Researcher: The target is a VRR-NUC domain-containing protein: MSQTRNTPAKGPSAATSRILGQSAAHLPAMTERNLQSAVIKLAKFHGYEVTYHTHDSRRSQPGFPDLVLASTRRGRLLFRELKTDKGRMTADQRQVLDVLAAVGADAGVWRPADLVSGRIQAELSGDF

The starting design is a 64-residue minibinder: NERRENLGFLLRAVRIGRRIRRSRRRPSRRERREFRKYLKIALRYLKEVGAKQFMRDALEVLAQ

The two are predicted to dock like this:
Amino acid sequence: MSQTRNTPAKGPSAATSRILGQSAAHLPAMTERNLQSAVIKLAKFHGYEVTYHTHDSRRSQPGFPDLVLASTRRGRLLFRELKTDKGRMTADQRQVLDVLAAVGADAGVWRPADLVSGRIQAELSGDF
Amino acid sequence: NERRENLGFLLRAVRIGRRIRRSRRRPSRRERREFRKYLKIALRYLKEVGAKQFMRDALEVLAQ
């Protein structure tokens, strides 16, 4: 008999549940693909144009963030690497995020825990 | 030269964004237009030369 290890996942924030409709909130072992889909939906809801750069391997940079989000209405530009809860940052990913941060860009990492806690929504909405 | 100028547009967009956020106001029409202008140039540059060259140029700027 195996134990259900996915049961301990906490409920999502009320704000996240309302925006996503609960489907993403009930994925305790969220994949990177599922996280990406949820984040893109949240970003569009919050007025972000979604732009990411993964299509041309000849010109790709090892470690470049998965997601580039911008909102001209809010004056926001975000660079975000997406990881599973188990995923580790590679040295290339860390270096790229550090360079982006050094030039003043809003660079960071998002994981499923950040979606569940409501941190991603807070960052998108520009909480003060 | 041209590459450094395009990265400079990203830095300008970042500065405008920080100012808007710190002001706790809606950005003005001029601020949104300027942000959009610089952002489009920077993202077009990233698309045109690719992330590899873009990051190389950013490192050169930081070495100053």

Where do they meet?

Modeller: The binder's three helices cover a largely hydrophobic surface, including target Leu77 and Phe79 in a strand and Val96, Val99 and Val103 in a helix. Target loops add Arg59 to Gln61, Phe64, Thr72 to Arg74, and Gly104 to Asp106. All structures here are predicted, and the binding outcomes are computed from them, not measured.

Researcher: Could p.Phe35Val with p.Leu46Ala give the starting binder a tighter hold on the target?

Modeller: No, a far looser hold is predicted. Binder Phe35 originally lies against target Thr72, Gly75 and Arg76, while Leu46, also on helix 2, meets target Phe64. With both shortened, the mutant cannot be placed reliably. Lost hydrophobic packing is a plausible cause, and the starting design remains the current lead.

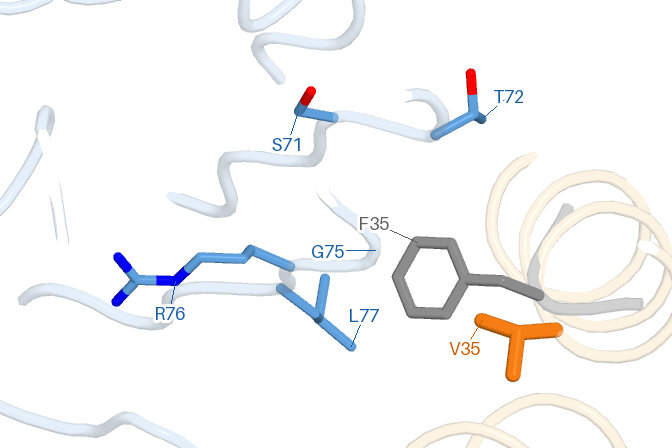
The p.Phe35Val edit near target Thr72, Gly75 and Arg76, with the old side chain gray, the new one orange and target residues blue. Dashes in these pictures mark polar contacts in a single prediction; some don't hold up in repeat predictions, and the text doesn't count them.

Researcher: If the mutant with p.Arg18Tyr and p.Lys47Leu were made, would it lose grip?

Modeller: Yes, its grip is expected to loosen greatly. In the current lead, Arg18 on helix 1 hydrogen-bonds to the backbone of target Gly104, and the backbone of binder Lys47 bonds to target Arg59. Leucine could in principle keep a backbone bond, but the mutant has no dependable pose to show what changes.

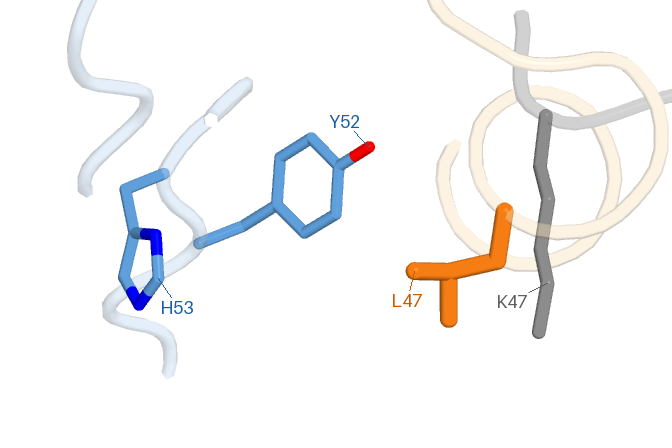
The p.Lys47Leu edit beside target Tyr52 and His53.

Researcher: Can p.Gly17Ser with p.Arg32Lys be regarded as beneficial for engaging the target?

Modeller: Yes, the pair is predicted to be beneficial, and both edits enter the current lead. Gly17 on binder helix 1 only grazes target Gly75, whereas serine hydrogen-bonds to the backbone of target Gly75 and Leu77. A small hydroxyl seems well suited to that stretch of main chain. Binder Lys32 meets target Arg73 as arginine does. Elsewhere, binder Leu43 gains contact with target Val50, and binder Arg21 no longer sits near the like charge of target Arg76.

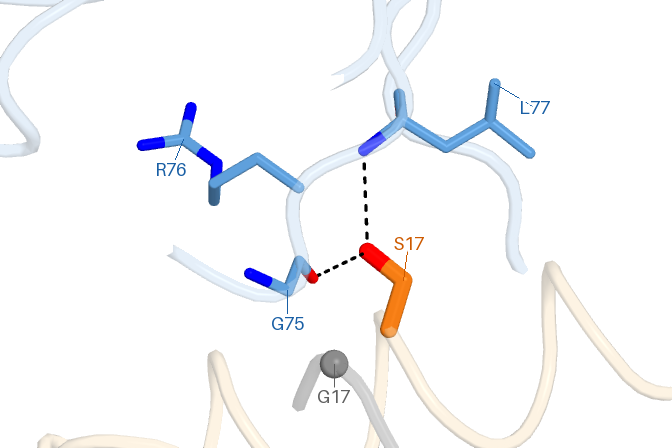
The p.Gly17Ser edit with target Gly75, Arg76 and Leu77.

Researcher: Could p.Ser17Gln with p.Met55Ile tighten the hold?

Modeller: No, the modelled hold is much looser. Binder Gln17 keeps the bond to target Leu77 but drops Gly75. On helix 3, Met55 spans target Gln61, Phe64, Val96 and Val99, while isoleucine reaches Phe64 and Val68. The pose shifts, and binder Phe35 leaves target Thr72 and Leu77. The longer glutamine, the branched isoleucine or both may disturb the fit.

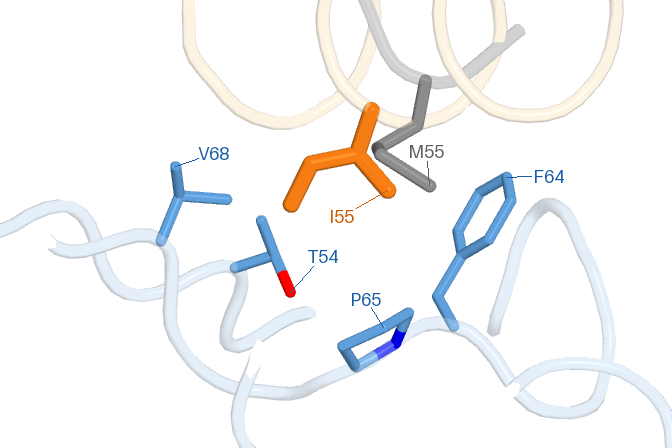
The p.Met55Ile edit near target Phe64 and Val68, with the old binder laid onto the new pose.

Researcher: Would a p.Ala51Pro mutant lose grip?

Modeller: No, its predicted grip stays about the same. Ala51, at the start of binder helix 3, touches target Phe64, and proline adds target Thr54 and Arg59 without evident benefit. A helix's first turn often accepts proline, which may explain the tolerance. The current lead keeps alanine.

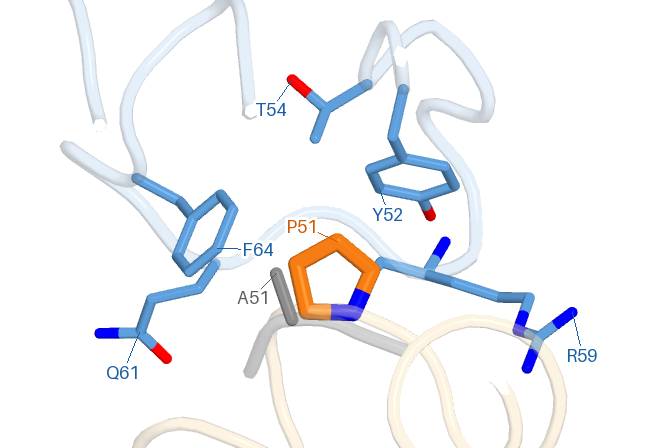
The p.Ala51Pro edit among target Thr54, Arg59 and Phe64.

Researcher: Can p.Ile20Ser with p.Leu46Tyr be considered beneficial?

Modeller: No, the pair is computed to be severely detrimental. In the current lead, Ile20 on helix 1 only brushes target Arg74 and Gly75, while Leu46 rests on target Tyr52. The mutant has no trustworthy placement. Both edits add a hydroxyl to a nonpolar position, but the cause remains unresolved.

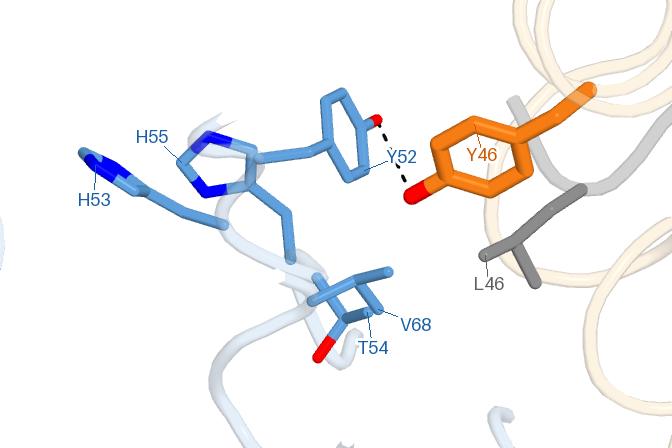
The p.Leu46Tyr edit near target Tyr52, Thr54 and Val68.

Researcher: Could p.Arg36Gly give a tighter hold?

Modeller: No, the predicted hold stays similar, and the edit is not kept. Arg36 on binder helix 2 leans on target Thr72, which glycine scarcely reaches. Binder Arg18 also loses its packing against target Gly104, so neither contact appears to contribute much.

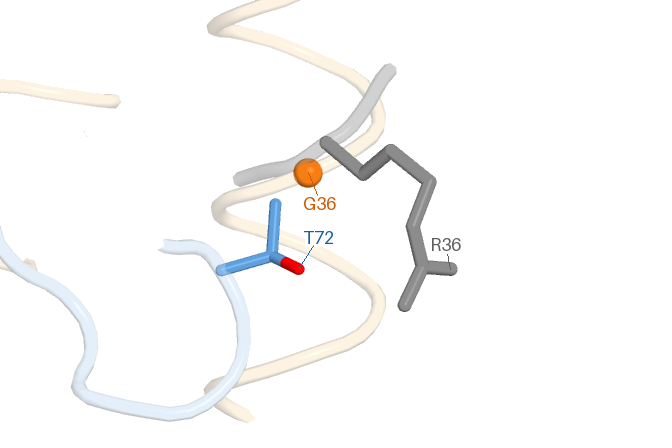
The p.Arg36Gly edit beside target Thr72.

Researcher: If p.Val14Ala and p.Lys52Glu were made together, would the binder lose grip?

Modeller: Yes, its grip is predicted to loosen. Val14 on binder helix 1 covers target Gly104 and Ala105, which alanine hardly reaches. Lys52 on helix 3 shares a backbone hydrogen bond with target Arg59 and touches Gln61, while glutamate loses that bond and only skims the loop. Binder Arg21 also returns near target Arg76. Either edit could be responsible.

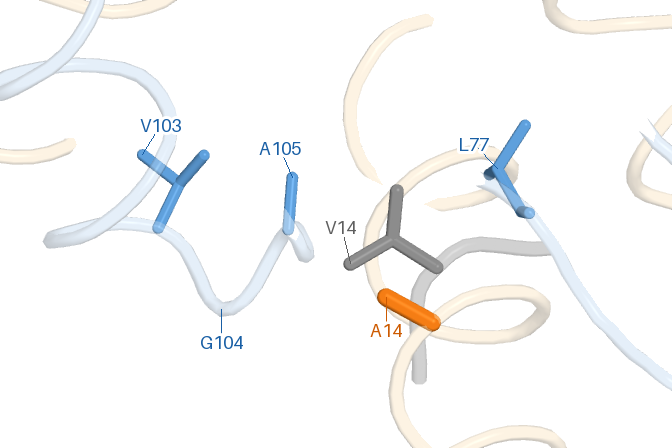
The p.Val14Ala edit with target Val103, Gly104 and Ala105.

Researcher: Can p.Leu10Phe be regarded as beneficial for engagement?

Modeller: Yes, it is predicted to help, and it joins the current lead. Leu10 on binder helix 1 makes only glancing contact with target Leu77, whereas phenylalanine reaches target Phe79. The larger ring probably fills hydrophobic space that leucine leaves open, and the gain comes despite binder Leu46 losing contact with target Tyr52.

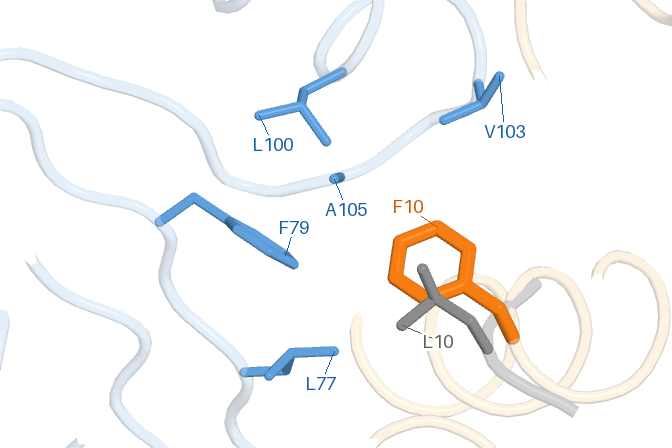
The p.Leu10Phe edit among target Leu77, Phe79 and Leu100.

Researcher: Could p.Ser17Trp with p.Arg24Trp tighten the hold further?

Modeller: No, the computed hold is far looser, with no reliable pose. Binder Ser17 bonds to the backbone of target Gly75 and Leu77, while Arg24, in a binder loop, hardly meets target Phe128. Tryptophan at 17 removes the hydroxyl and may crowd that backbone, though its effect is not isolated.

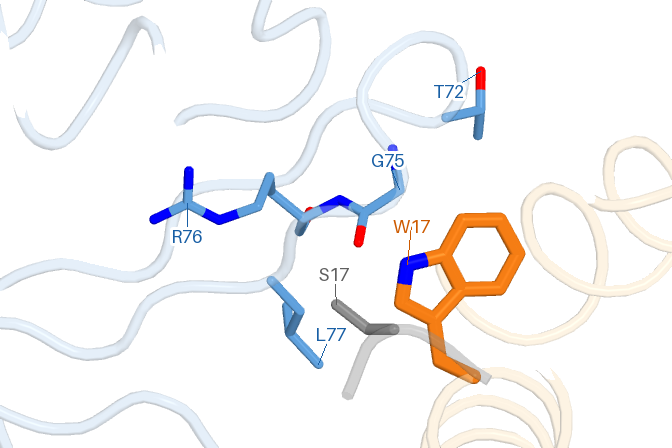
The p.Ser17Trp edit near target Gly75, Arg76 and Leu77.

Researcher: Would a mutant carrying p.Ser17Thr and p.Phe35Arg lose grip?

Modeller: Yes, its modelled grip loosens sharply. Binder Thr17 keeps the bond to target Gly75 but loses Leu77. Binder Phe35 covers target Thr72, Gly75, Arg76 and Leu77, of which arginine retains only Gly75. Threonine's extra methyl may misalign its hydroxyl, and a positive charge probably suits this arginine-rich stretch poorly.

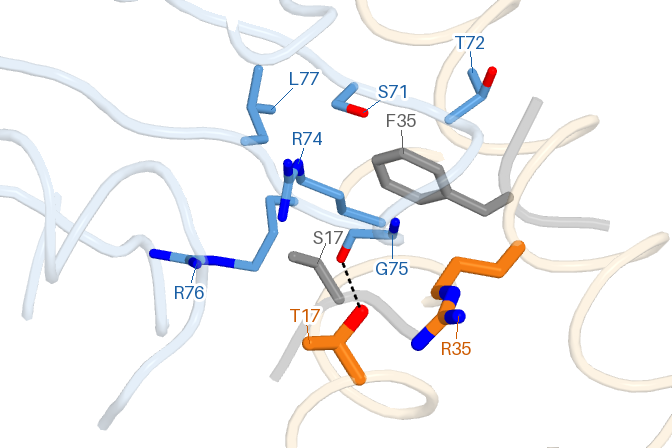
The p.Phe35Arg and p.Ser17Thr edits with target Thr72, Gly75, Arg76 and Leu77.

Researcher: Can p.Lys32Arg with p.Lys52Tyr be counted as beneficial?

Modeller: No, the pair is predicted to be inconsequential and is not carried forward. Either residue at binder position 32 touches target Arg73. Binder Tyr52 trades the backbone bond with target Arg59 for packing against Gln61. Since Arg32 returns without apparent cost, Ser17 is the likelier source of the earlier paired gain.

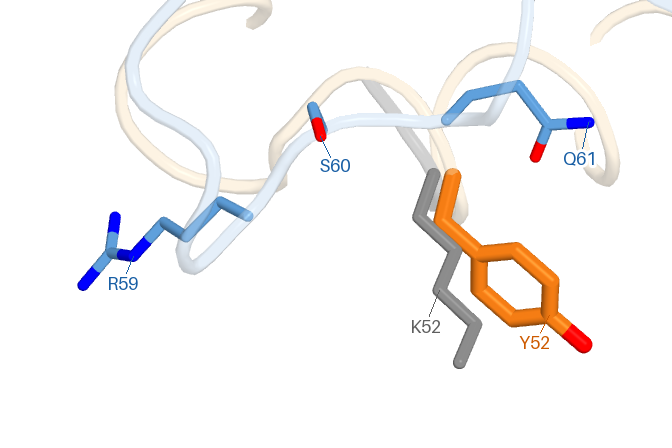
The p.Lys52Tyr edit beside target Arg59, Ser60 and Gln61.

Researcher: Could p.Leu46Trp with p.Lys52Asn give a tighter hold?

Modeller: No, a looser hold is expected. Binder Leu46 touches target Phe64, and tryptophan adds Tyr52 and Val68. Binder Asn52 bonds to the backbone of target Gln61 instead of Arg59. Meanwhile, binder Leu39 and Phe54 lose target Ala70 and Leu100, respectively. The local gains may come at the expense of the wider fit.

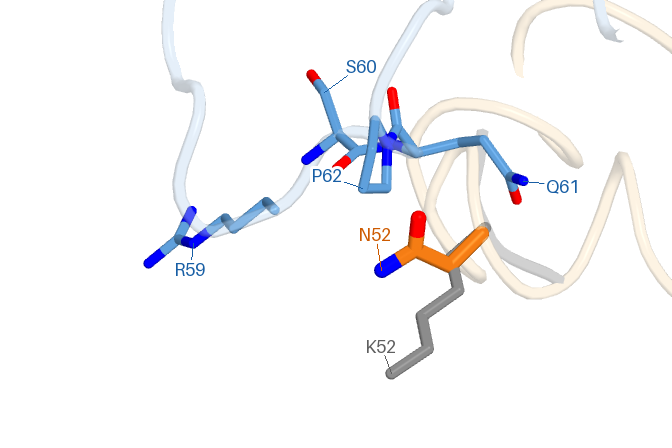
The p.Lys52Asn edit near target Arg59, Gln61 and Pro62.

Researcher: If p.Phe10Tyr and p.Val49Glu were made, would the binder lose grip?

Modeller: Yes, its predicted grip loosens. Binder Tyr10 still meets target Phe79. Val49, at the end of binder helix 2, bonds through its backbone to target Arg59, whereas glutamate makes no lasting contact despite its complementary charge. That loss, or a hydroxyl in hydrophobic surroundings at position 10, could explain the decline.

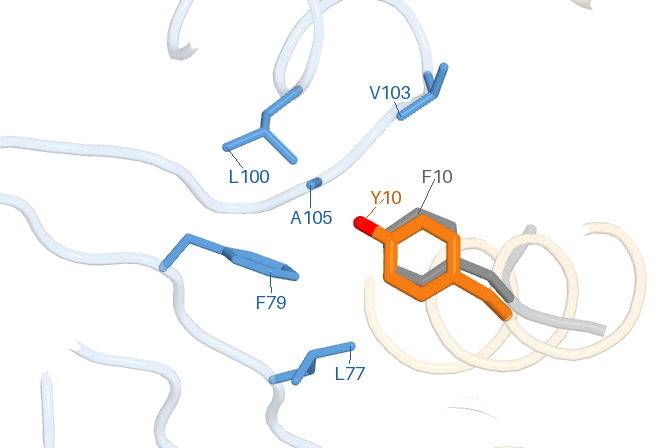
The p.Phe10Tyr edit among target Leu77, Phe79 and Val103.

Researcher: Can p.Ala51Pro with p.Ala58Leu be regarded as beneficial?

Modeller: Yes, the pair is modelled as beneficial, and both enter the current lead. Ala58 on binder helix 3 scarcely reaches target Val99, while leucine settles against Val99 and Val103. Binder Pro51 keeps target Phe64 but drops Gln61, and binder Leu46 regains target Tyr52. Proline alone makes little difference in an earlier design, so the added hydrophobic packing of Leu58 is the likelier cause.

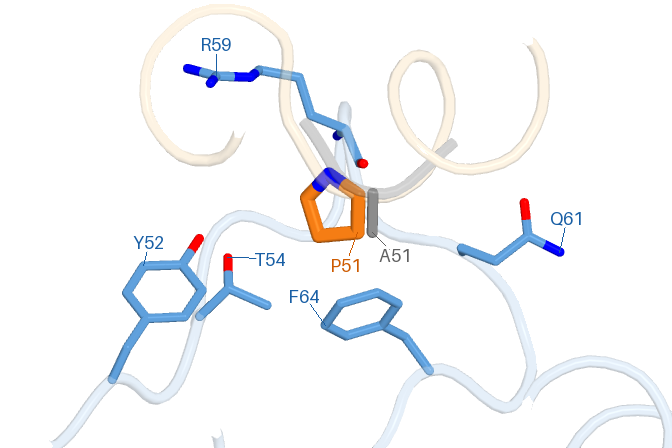
The p.Ala51Pro edit with target Tyr52, Gln61 and Phe64.

Researcher: Could p.Ile20Gly tighten the hold?

Modeller: No, the computed hold stays similar, and isoleucine remains. Binder Ile20 only grazes target Arg74 and Gly75, so little seems lost when glycine makes no steady contact. Changes elsewhere may balance out: binder Phe10 gains target Leu77, for example, while binder Leu58 loses target Val103.

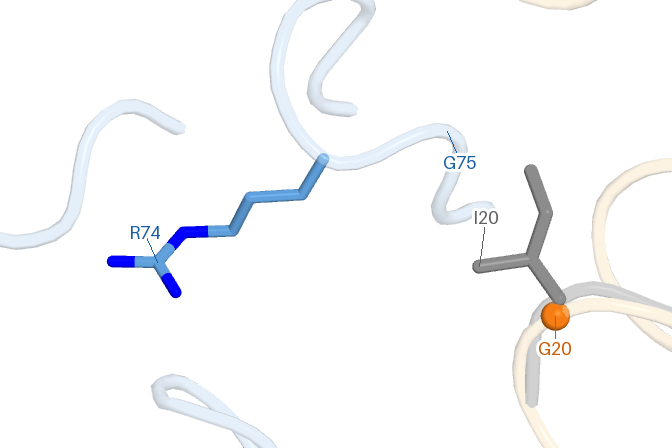
The p.Ile20Gly edit beside target Arg74 and Gly75.

Researcher: Which design ranks best overall?

Modeller: The one carrying p.Leu10Phe, p.Gly17Ser, p.Arg32Lys, p.Ala51Pro and p.Ala58Leu. Its predicted binding is far better than the starting design's, and its interface is modelled with confidence: NERRENLGFFLRAVRISRRIRRSRRRPSRREKREFRKYLKIALRYLKEVGPKQFMRDLLEVLAQ

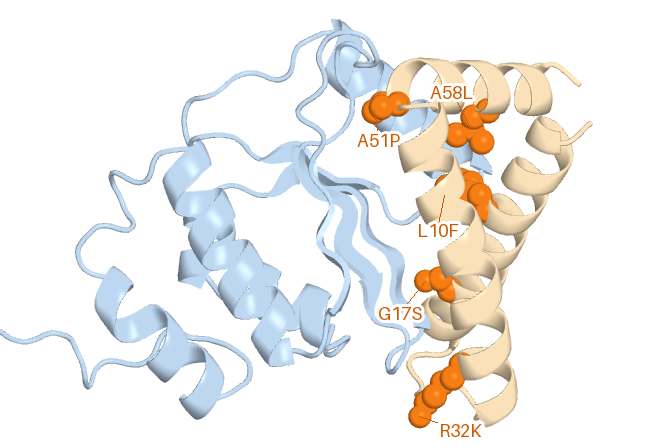
The whole final complex, with the target pale blue, the binder pale orange and side chains that differ from the start as orange spheres.

Researcher: What does this target want from a binder?

Modeller: The predictions favor broad hydrophobic packing alongside hydrogen bonds involving the backbone. On binder helix 1, that means phenylalanine at 10 against target Phe79, valine at 14 over target Gly104 and Ala105, and a small serine at 17 bonding to target Gly75 and Leu77. On helix 2, they favor an aromatic Phe35 across the target's Thr72 to Leu77 stretch and Leu46 beside target Tyr52 and Phe64, with the neighbouring binder backbone bonded to target Arg59. On helix 3, flexible Met55 and aliphatic Leu58 cover the target's valines at 96, 99 and 103.

Binder positions 20, 32, 36 and 51 look more permissive. The predictions argue against enlarging Ser17, shrinking Val14, replacing Phe35, Leu46 or Met55, or placing glutamate at 49 or 52, although each warning rests on paired edits. They favor added bulk where it reaches hydrophobic surface while largely preserving the rest of the fit.